The target, a Roadblock/LAMTOR2 domain-containing protein from a Planctomycetota bacterium: MDEILVQLNRVRGVGGSLLCSADGLPIATALREGADESRLAAAVASLVESASRMASMLQLGSVASTAATSDTGSILLLAAGNAYLVIVADPAANLALLQLEAKPFVERIAQRLSL

The starting binder, a nanobody numbered sequentially along its chain: QVQLVETGGGLVQAGGSLRLSCAASGRTSGIAKVAWFRQAPGTEREFVALIIGGTFIYYADSVKGRFVISRDNDKNMAYLQMNSLKSEDTAIYYCGAGRKAHLDLEDLMKDMDYWGQGTQVTVSS

Structure prediction before any mutation:
Amino acid sequence: MDEILVQLNRVRGVGGSLLCSADGLPIATALREGADESRLAAAVASLVESASRMASMLQLGSVASTAATSDTGSILLLAAGNAYLVIVADPAANLALLQLEAKPFVERIAQRLSL
Amino acid sequence: QVQLVETGGGLVQAGGSLRLSCAASGRTSGIAKVAWFRQAPGTEREFVALIIGGTFIYYADSVKGRFVISRDNDKNMAYLQMNSLKSEDTAIYYCGAGRKAHLDLEDLMKDMDYWGQGTQVTVSS
């Protein structure tokens, strides 16, 4: 699993990646050294829950992706089966393009987890 | 230290159902994942089902749609509901538990830090 994330990190603008469960447990990781993957996974789960609640309130259906953007970078969250792929992106990254380029990796993760 | 005890094995007719339980005791707050494995005579232990946390579930192809893994964290219990049983499901069933949520699909048995002693399931035709 980690090898798929390492390959994803080679995409331009990606500075790290994490695969986590919906309840905030790190399943696979390719984050920079020193990152607290457990706390990040828990925070991601909270963000997804809030986004899903807002989507439900507005009758928008299930959430396919979530993003948070700051001056120094972005986080892009993509649903991957019953897990979430978290991408840490550089400040100059084009998130729409990154989401398109991440699609084959999401599909590879889902395929490996169908075994 | 964590101790795992499987219960619920027995003799069942083909097409029937059986529910296995795995009770954990000791320092159970550190258990991130629970899995079921099985071993038939003359074979190696094989993966059956895995749950990470309370929501991430993964099954072997041979049991998909027939078996359901679940977990009750308040009771430190994991369960394997086995439906539509076949003679090839006859085996000793073991629960394993891991401290890390990290998943190594190449060697799921090596991911487990603790093992139970097993419970026999026998499916008669």

The site spans the target's Asp23, Leu25 and Pro26 in a loop, Ile27 in a strand, and Arg112 and Leu113 in a helix. The binder's CDR2 meets Asp23, Leu25 and Asn82, with its Phe56 against Ile27 and Leu113. Its CDR3 hydrogen-bonds to the backbone of target Pro26 and Ile27 and reaches Arg112.

All structures and outcomes here are model predictions, untested by experiment. Each candidate carries substitutions made in the incumbent, the best binder so far, and is compared with it.

Problem. True or false: p.Leu103Phe would cost the binder some predicted binding.

Solution. True, and the predicted loss is large. Leu103 in CDR3 packs against target Ile27 and pairs with its backbone. With phenylalanine, no reliable complex emerges, so perhaps the ring fits poorly in these surroundings. The starting design stays.

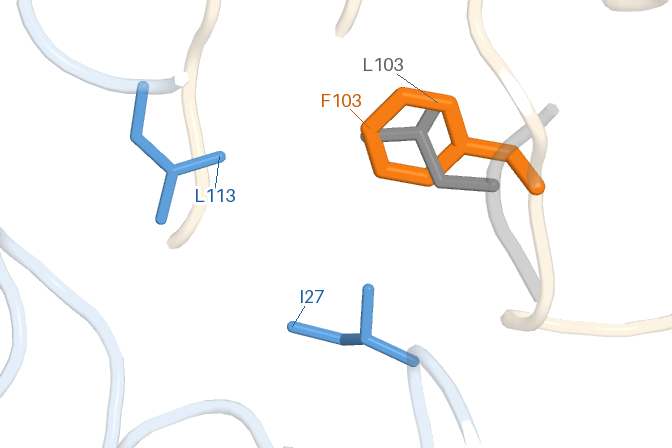
p.Leu103Phe beside target Ile27 and Leu113, with the old side chain gray, the new one orange and target residues blue. Here and below, any dashes link polar atoms that lie close in one sampled model; the text counts only contacts that most of the models share.

Problem. What would you expect from p.Ile57Asn + p.Ala101Ser?

Solution. Expect stronger binding, probably. In CDR2, Asn57 keeps the backbone hydrogen bond to target Asn82. In CDR3, Ser101 still touches target Leu25 and trades packing on Pro26 for a hydrogen bond to its backbone, a natural job for a small hydroxyl group. Binder His102 leaves target Asp2 and Pro26 for Glu37. Neither substitution can be credited alone, and both enter the new incumbent.

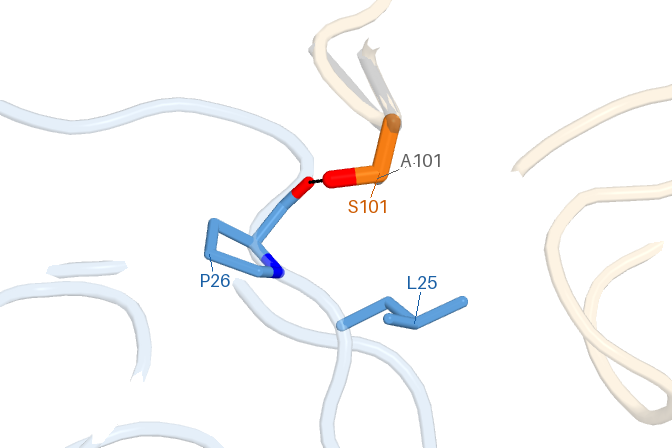
p.Ala101Ser with target Leu25 and Pro26.

Problem. Could p.Asn57Ile + p.Ser101Ala + p.His102Ser loosen the binder's modelled grip?

Solution. Yes, the modelled grip loosens greatly. The two reversions lose hydrogen bonds to target Asn82 and Pro26. Ser102 only grazes target Pro26 and Ile27, apparently too short to replace histidine's bond to Glu37. The incumbent stands.

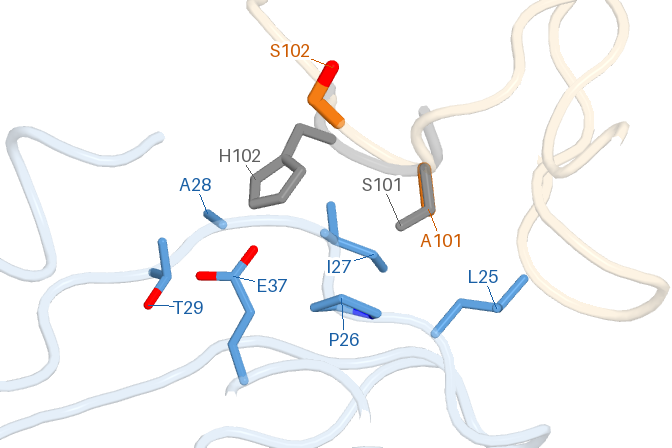
p.Ser101Ala + p.His102Ser with target Leu25, Pro26, Ile27 and Glu37.

Problem. True or false: p.Ala32Ile + p.Gly54Ser + p.Leu105Asn would reduce predicted binding.

Solution. True, some predicted binding is lost. Ile32 in CDR1 gains packing against target Leu25, but binder Ile52 and Ser101 lose theirs. Ser54 preserves the backbone bond to target Asp23. Polar Asn105 gives up leucine's contacts with target Met1 and Arg112, which may contribute. Nothing is kept.

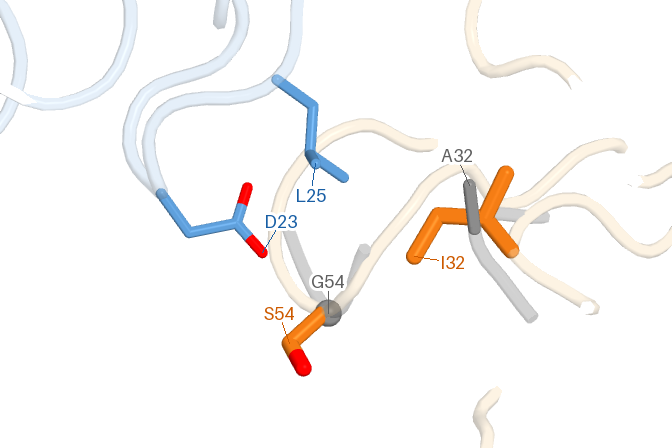
p.Gly54Ser + p.Ala32Ile near target Asp23 and Leu25.

Problem. How would you expect p.Gly53Gln + p.Gly54Ser + p.Leu105Trp to fare?

Solution. Expect much weaker binding, with no dependable docking. The two CDR2 glycines lie by target Asp23, and Leu105 rests on target Met1 and Arg112. Added bulk could crowd either spot, and the candidate is dropped.

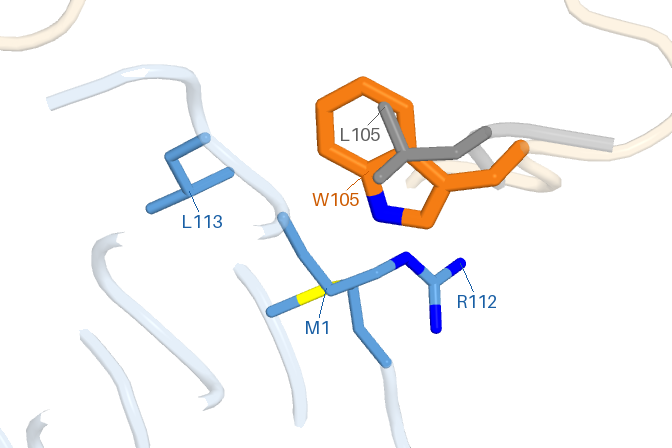
p.Leu105Trp laid onto the earlier pose, near target Met1, Arg112 and Leu113.

Problem. Could p.Leu103Phe, now alongside Asn57 and Ser101, weaken the modelled grip?

Solution. Yes, the predicted weakening is large. Phe103 keeps both kinds of contact with target Ile27 and adds Leu113, while binder Leu105 loses target Arg112. These modest shifts do not explain so large a drop. Leucine stays.

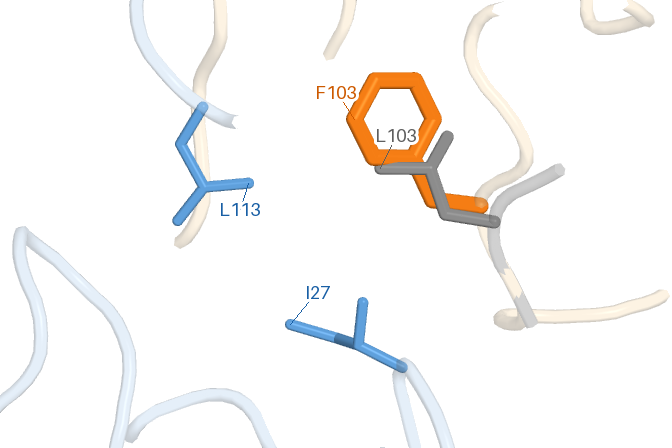
p.Leu103Phe against target Ile27 and Leu113.

Problem. True or false: p.Ile52Leu + p.Leu103Phe would cost predicted binding.

Solution. True, predicted binding falls. Leu52 in CDR2 covers target Leu25 and Ile27 as isoleucine does, while Phe103 packs on Ile27 but loses the backbone pairing. The drop is smaller than with Phe103 alone, suggesting that Leu52 helps accommodate the ring. The pair is not adopted.

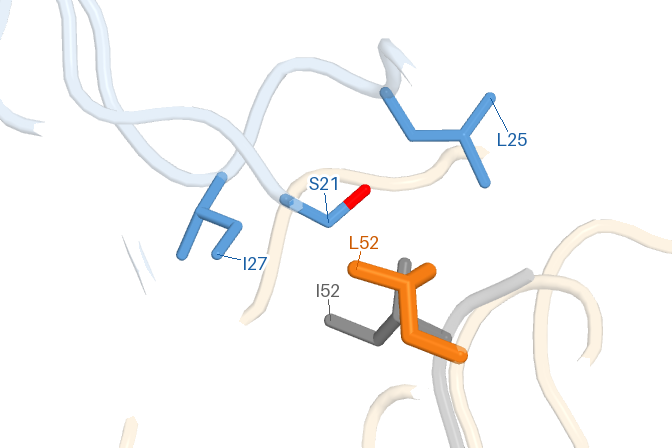
p.Ile52Leu with target Ser21, Leu25 and Ile27.

Problem. What would you expect from p.Ser101Leu?

Solution. Expect far weaker binding, likely. The model finds no convincing pose. Leucine cannot make serine's hydrogen bond to target Pro26, but neither can the original alanine, which docks. Bulk beside target Leu25 and Pro26 is therefore the likelier problem, and serine stays.

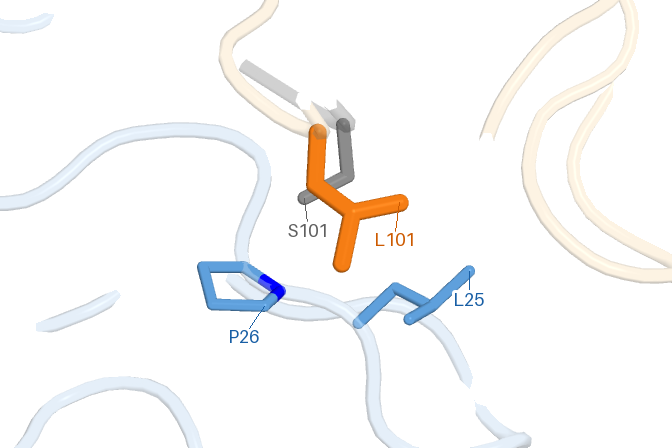
p.Ser101Leu overlaid on the earlier pose at target Leu25 and Pro26.

Problem. Could p.Tyr58Ser + p.Leu103Trp cost the binder some modelled grip?

Solution. Yes, the modelled grip is much looser. Ser58 in CDR2 replaces tyrosine's packing on target Leu113 with a hydrogen bond to its backbone. Trp103 retains target Ile27 and reaches Leu113 and Leu115. The new contacts may not repay the lost hydrophobic cover or the strain of fitting tryptophan. Both are discarded.

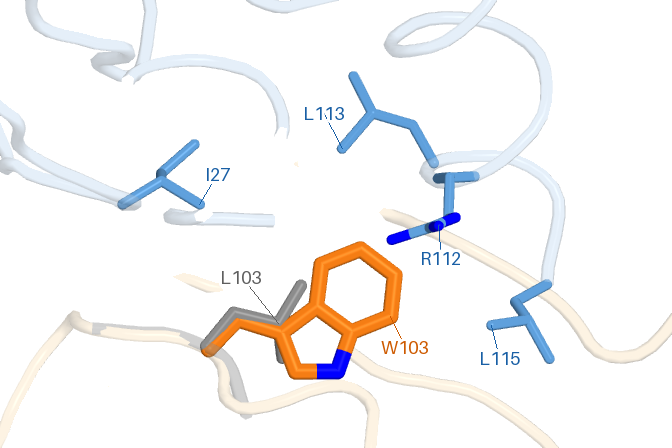
p.Leu103Trp among target Ile27, Arg112, Leu113 and Leu115.

Problem. True or false: p.Thr55Arg + p.Ser101Phe + p.Leu105Tyr would lower predicted binding.

Solution. True, it falls steeply and the predicted pose becomes unreliable. The candidate replaces Thr55, which hydrogen-bonds to target Asp23, and Leu105, which touches target Met1 and Arg112. Phe101 is a plausible culprit, given the result with leucine there, but is not isolated. The incumbent holds.

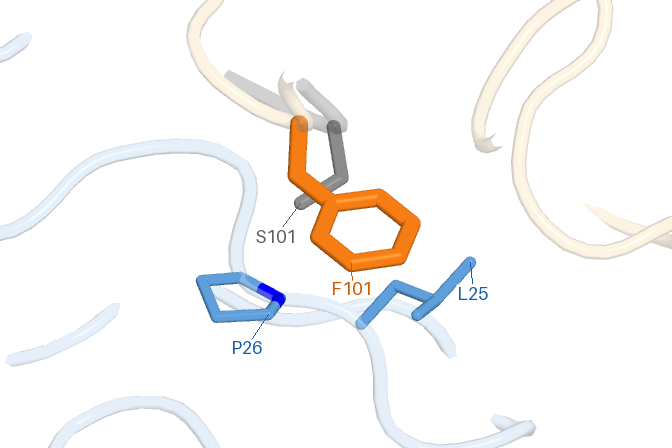
p.Ser101Phe placed on the earlier pose beside target Leu25 and Pro26.

Problem. What would you expect if p.Gly54Ser + p.Phe56Tyr were applied?

Solution. Expect much weaker binding, without a settled pose. Phe56 nestles among target Ile27, Asn82, Ala83 and Leu113, where an added hydroxyl may lack room or a partner. Ser54 has docked by target Asp23 before, though it could share the blame. Neither is retained.

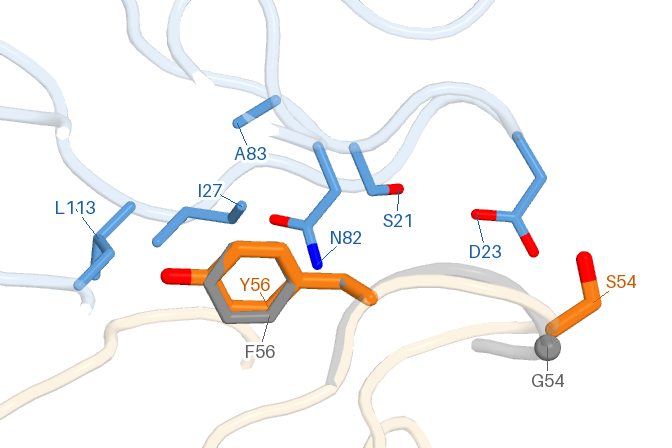
p.Phe56Tyr + p.Gly54Ser on the earlier pose, with target Asp23, Ile27, Asn82, Ala83 and Leu113.

Problem. Could p.Tyr58Phe + p.Leu103Tyr loosen the modelled grip?

Solution. Yes, the predicted loss is severe, and docking is uncertain. Position 58, against target Leu113, sheds a hydroxyl, while position 103, against target Ile27, gains a ring and a hydroxyl. A polar tip may be unwelcome in that greasy spot. The incumbent is unchanged.

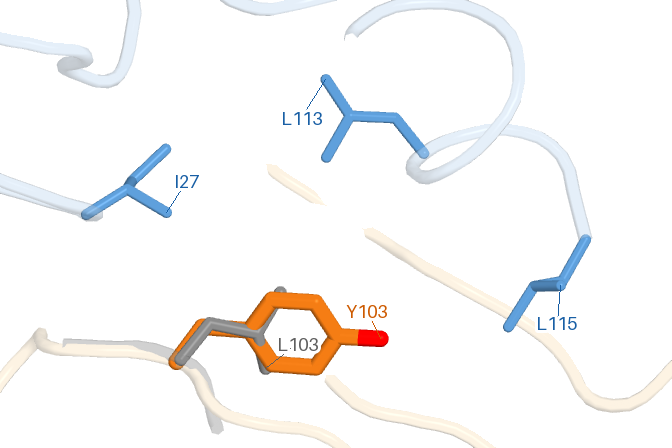
p.Leu103Tyr near target Ile27, Leu113 and Leu115.

Problem. True or false: p.Ile52Leu + p.Tyr58Leu + p.Glu106Tyr would cost predicted binding.

Solution. False; predicted binding improves. Leu52 keeps target Leu25 and Ile27, and Leu58 keeps Leu113. In CDR3, Tyr106 exchanges a salt bridge to target Arg112 for packing on it and hydrogen bonds to Arg112 and Glu3. Binder framework residue Phe47 gains target Leu115, although binder Thr55 loses Asp23. Broader packing may explain the gain, and all three pass together into the incumbent.

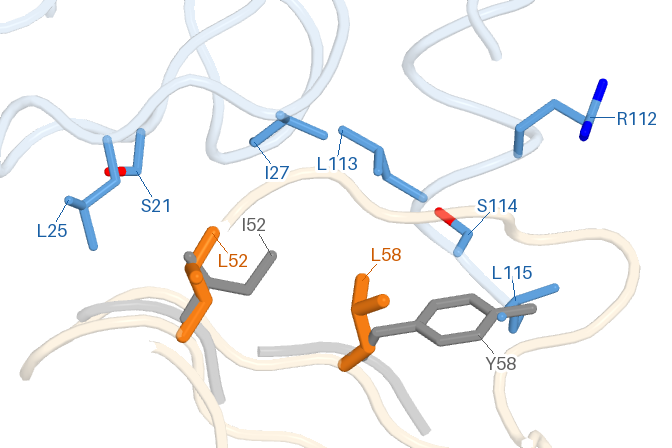
p.Ile52Leu + p.Tyr58Leu with target Leu25, Ile27, Leu113 and Leu115.

Problem. What would you expect from p.Leu52Ile + p.Gly53Thr + p.Leu105Ile?

Solution. Expect far weaker binding, with no trustworthy complex. All three new side chains branch next to the backbone, which may hinder the loops at target Leu25, Asp23 and Arg112. Ile52 has docked before, so suspicion leans toward the other two. None is carried forward.

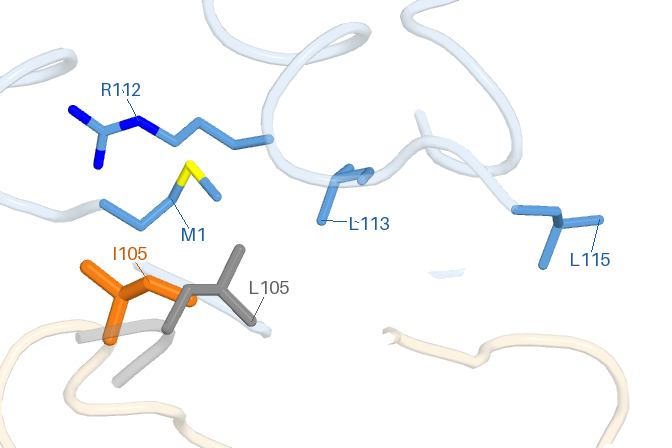
p.Leu105Ile near target Met1, Arg112, Leu113 and Leu115.

Problem. Could p.Leu103Phe, now alongside Leu52, Leu58 and Tyr106, loosen the modelled grip?

Solution. No, the modelled grip tightens. Phe103 keeps its packing and backbone pairing with target Ile27 and adds Leu113. Binder Leu105 moves from target Met1 and Arg112 to Leu113, Ser114 and Leu115. Binder Asp104 now bonds to the Met1 backbone and forms a salt bridge with Arg112, despite approaching the like-charged target Glu3. The changed neighbours apparently let CDR3 settle around the ring, and Phe103 joins the incumbent.

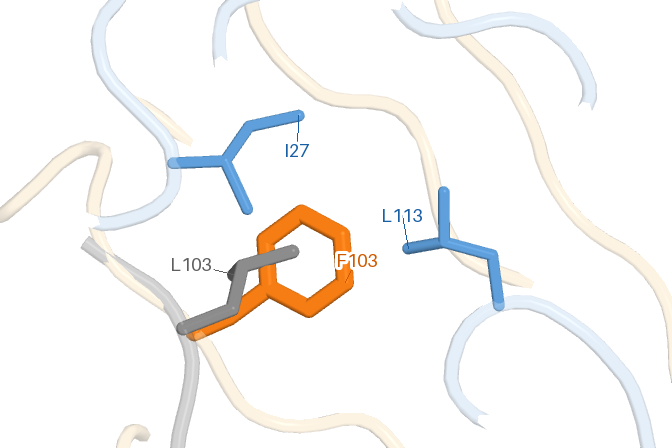
p.Leu103Phe with target Ile27 and Leu113.

Problem. True or false: p.Leu52Val + p.Leu58Glu + p.Tyr106Lys would reduce predicted binding.

Solution. True, the predicted loss is large and no clear pose remains. Valine offers less reach toward target Leu25 and Ile27, and glutamate puts charge against Leu113. Lysine brings like charge to target Arg112, where tyrosine packs while bonding to the Gln111 backbone. Any of these could hurt, and all are rejected.

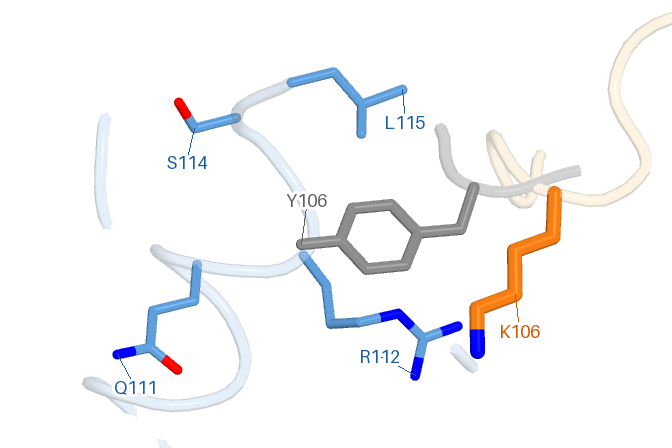
p.Tyr106Lys with target Gln111, Arg112, Ser114 and Leu115.

Problem. What would you expect of p.Leu58Trp + p.Phe103Trp + p.Leu105Gln?

Solution. Expect much weaker binding, likely, and no credible docking. All three original residues touch target Leu113. Two tryptophans may overfill that space, while glutamine makes it less hydrophobic. The incumbent remains.

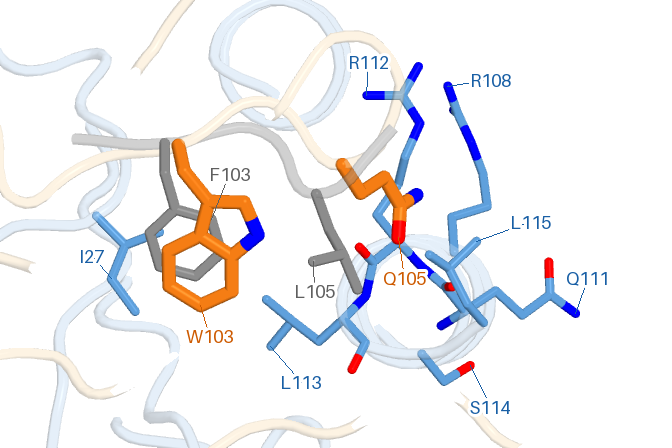
p.Leu105Gln + p.Phe103Trp laid onto the earlier pose, near target Ile27, Arg112, Leu113 and Leu115.

Problem. Could p.Phe103Tyr cost the binder some modelled grip?

Solution. Yes, the modelled grip weakens sharply and the pose is no longer dependable. The only addition is a hydroxyl, which suggests that the space by target Ile27 and Leu113 is too tight or too nonpolar for it. Phenylalanine stays.

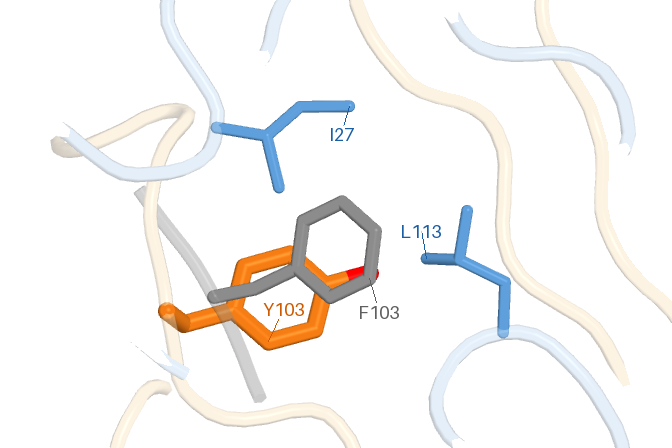
p.Phe103Tyr overlaid on the earlier pose at target Ile27 and Leu113.

Problem. True or false: p.Leu52Tyr would cost predicted binding.

Solution. True, much predicted binding is lost, along with any reliable pose. Leu52 sits against target Leu25 and Ile27, where a long, polar-tipped ring probably does not fit. Leucine is kept.

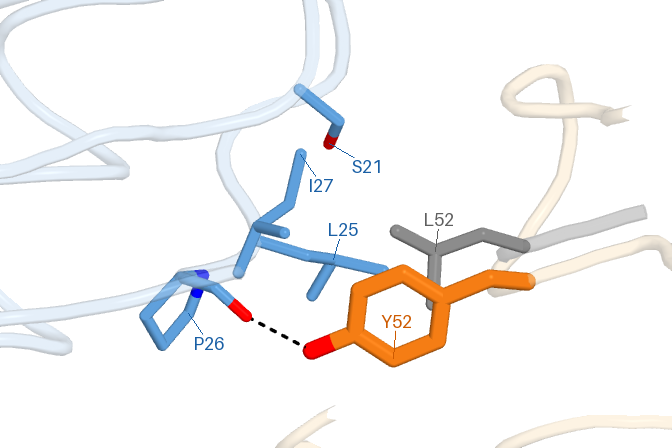
p.Leu52Tyr with target Ser21, Leu25, Pro26 and Ile27.

The best design carries p.Ile52Leu + p.Ile57Asn + p.Tyr58Leu + p.Ala101Ser + p.Leu103Phe + p.Glu106Tyr. It is predicted to bind far better than the start, with a confidently modelled interface.

Its sequence: QVQLVETGGGLVQAGGSLRLSCAASGRTSGIAKVAWFRQAPGTEREFVALILGGTFNLYADSVKGRFVISRDNDKNMAYLQMNSLKSEDTAIYYCGAGRKSHFDLYDLMKDMDYWGQGTQVTVSS

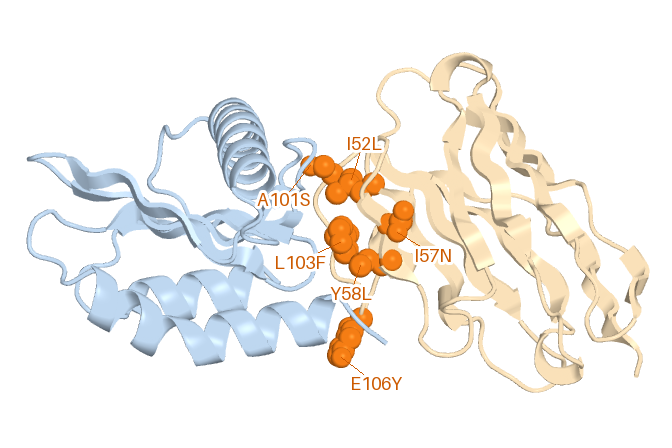
The whole final complex, with the target pale blue, the binder pale orange and side chains that differ from the start as orange spheres.

The predictions favor closely fitted hydrophobic cover of target Leu25, Ile27, Leu113 and Leu115, supplied by binder Leu52, Phe56, Leu58, Phe103 and Leu105. Phenylalanine at 103 is favored only once Leu52, Leu58 and Tyr106 are present. Around this core, they favor binder Gly54, Thr55 and Asn57 bonding to target Asp23 and Asn82, a small Ser101 at target Pro26, and His102 reaching target Glu37. CDR3 pairs with the backbone of target Pro26 and Ile27, while binder Asp104 and Tyr106 offer charge and a ring to target Arg112.

The clearest things to avoid are bulk at binder position 101 and tyrosine at 52 or 103. Tryptophan at 103, replacement of the glycines at 53 and 54, and polar residues at 58 or 105 also look unfavorable, though they appear only in combination with other substitutions.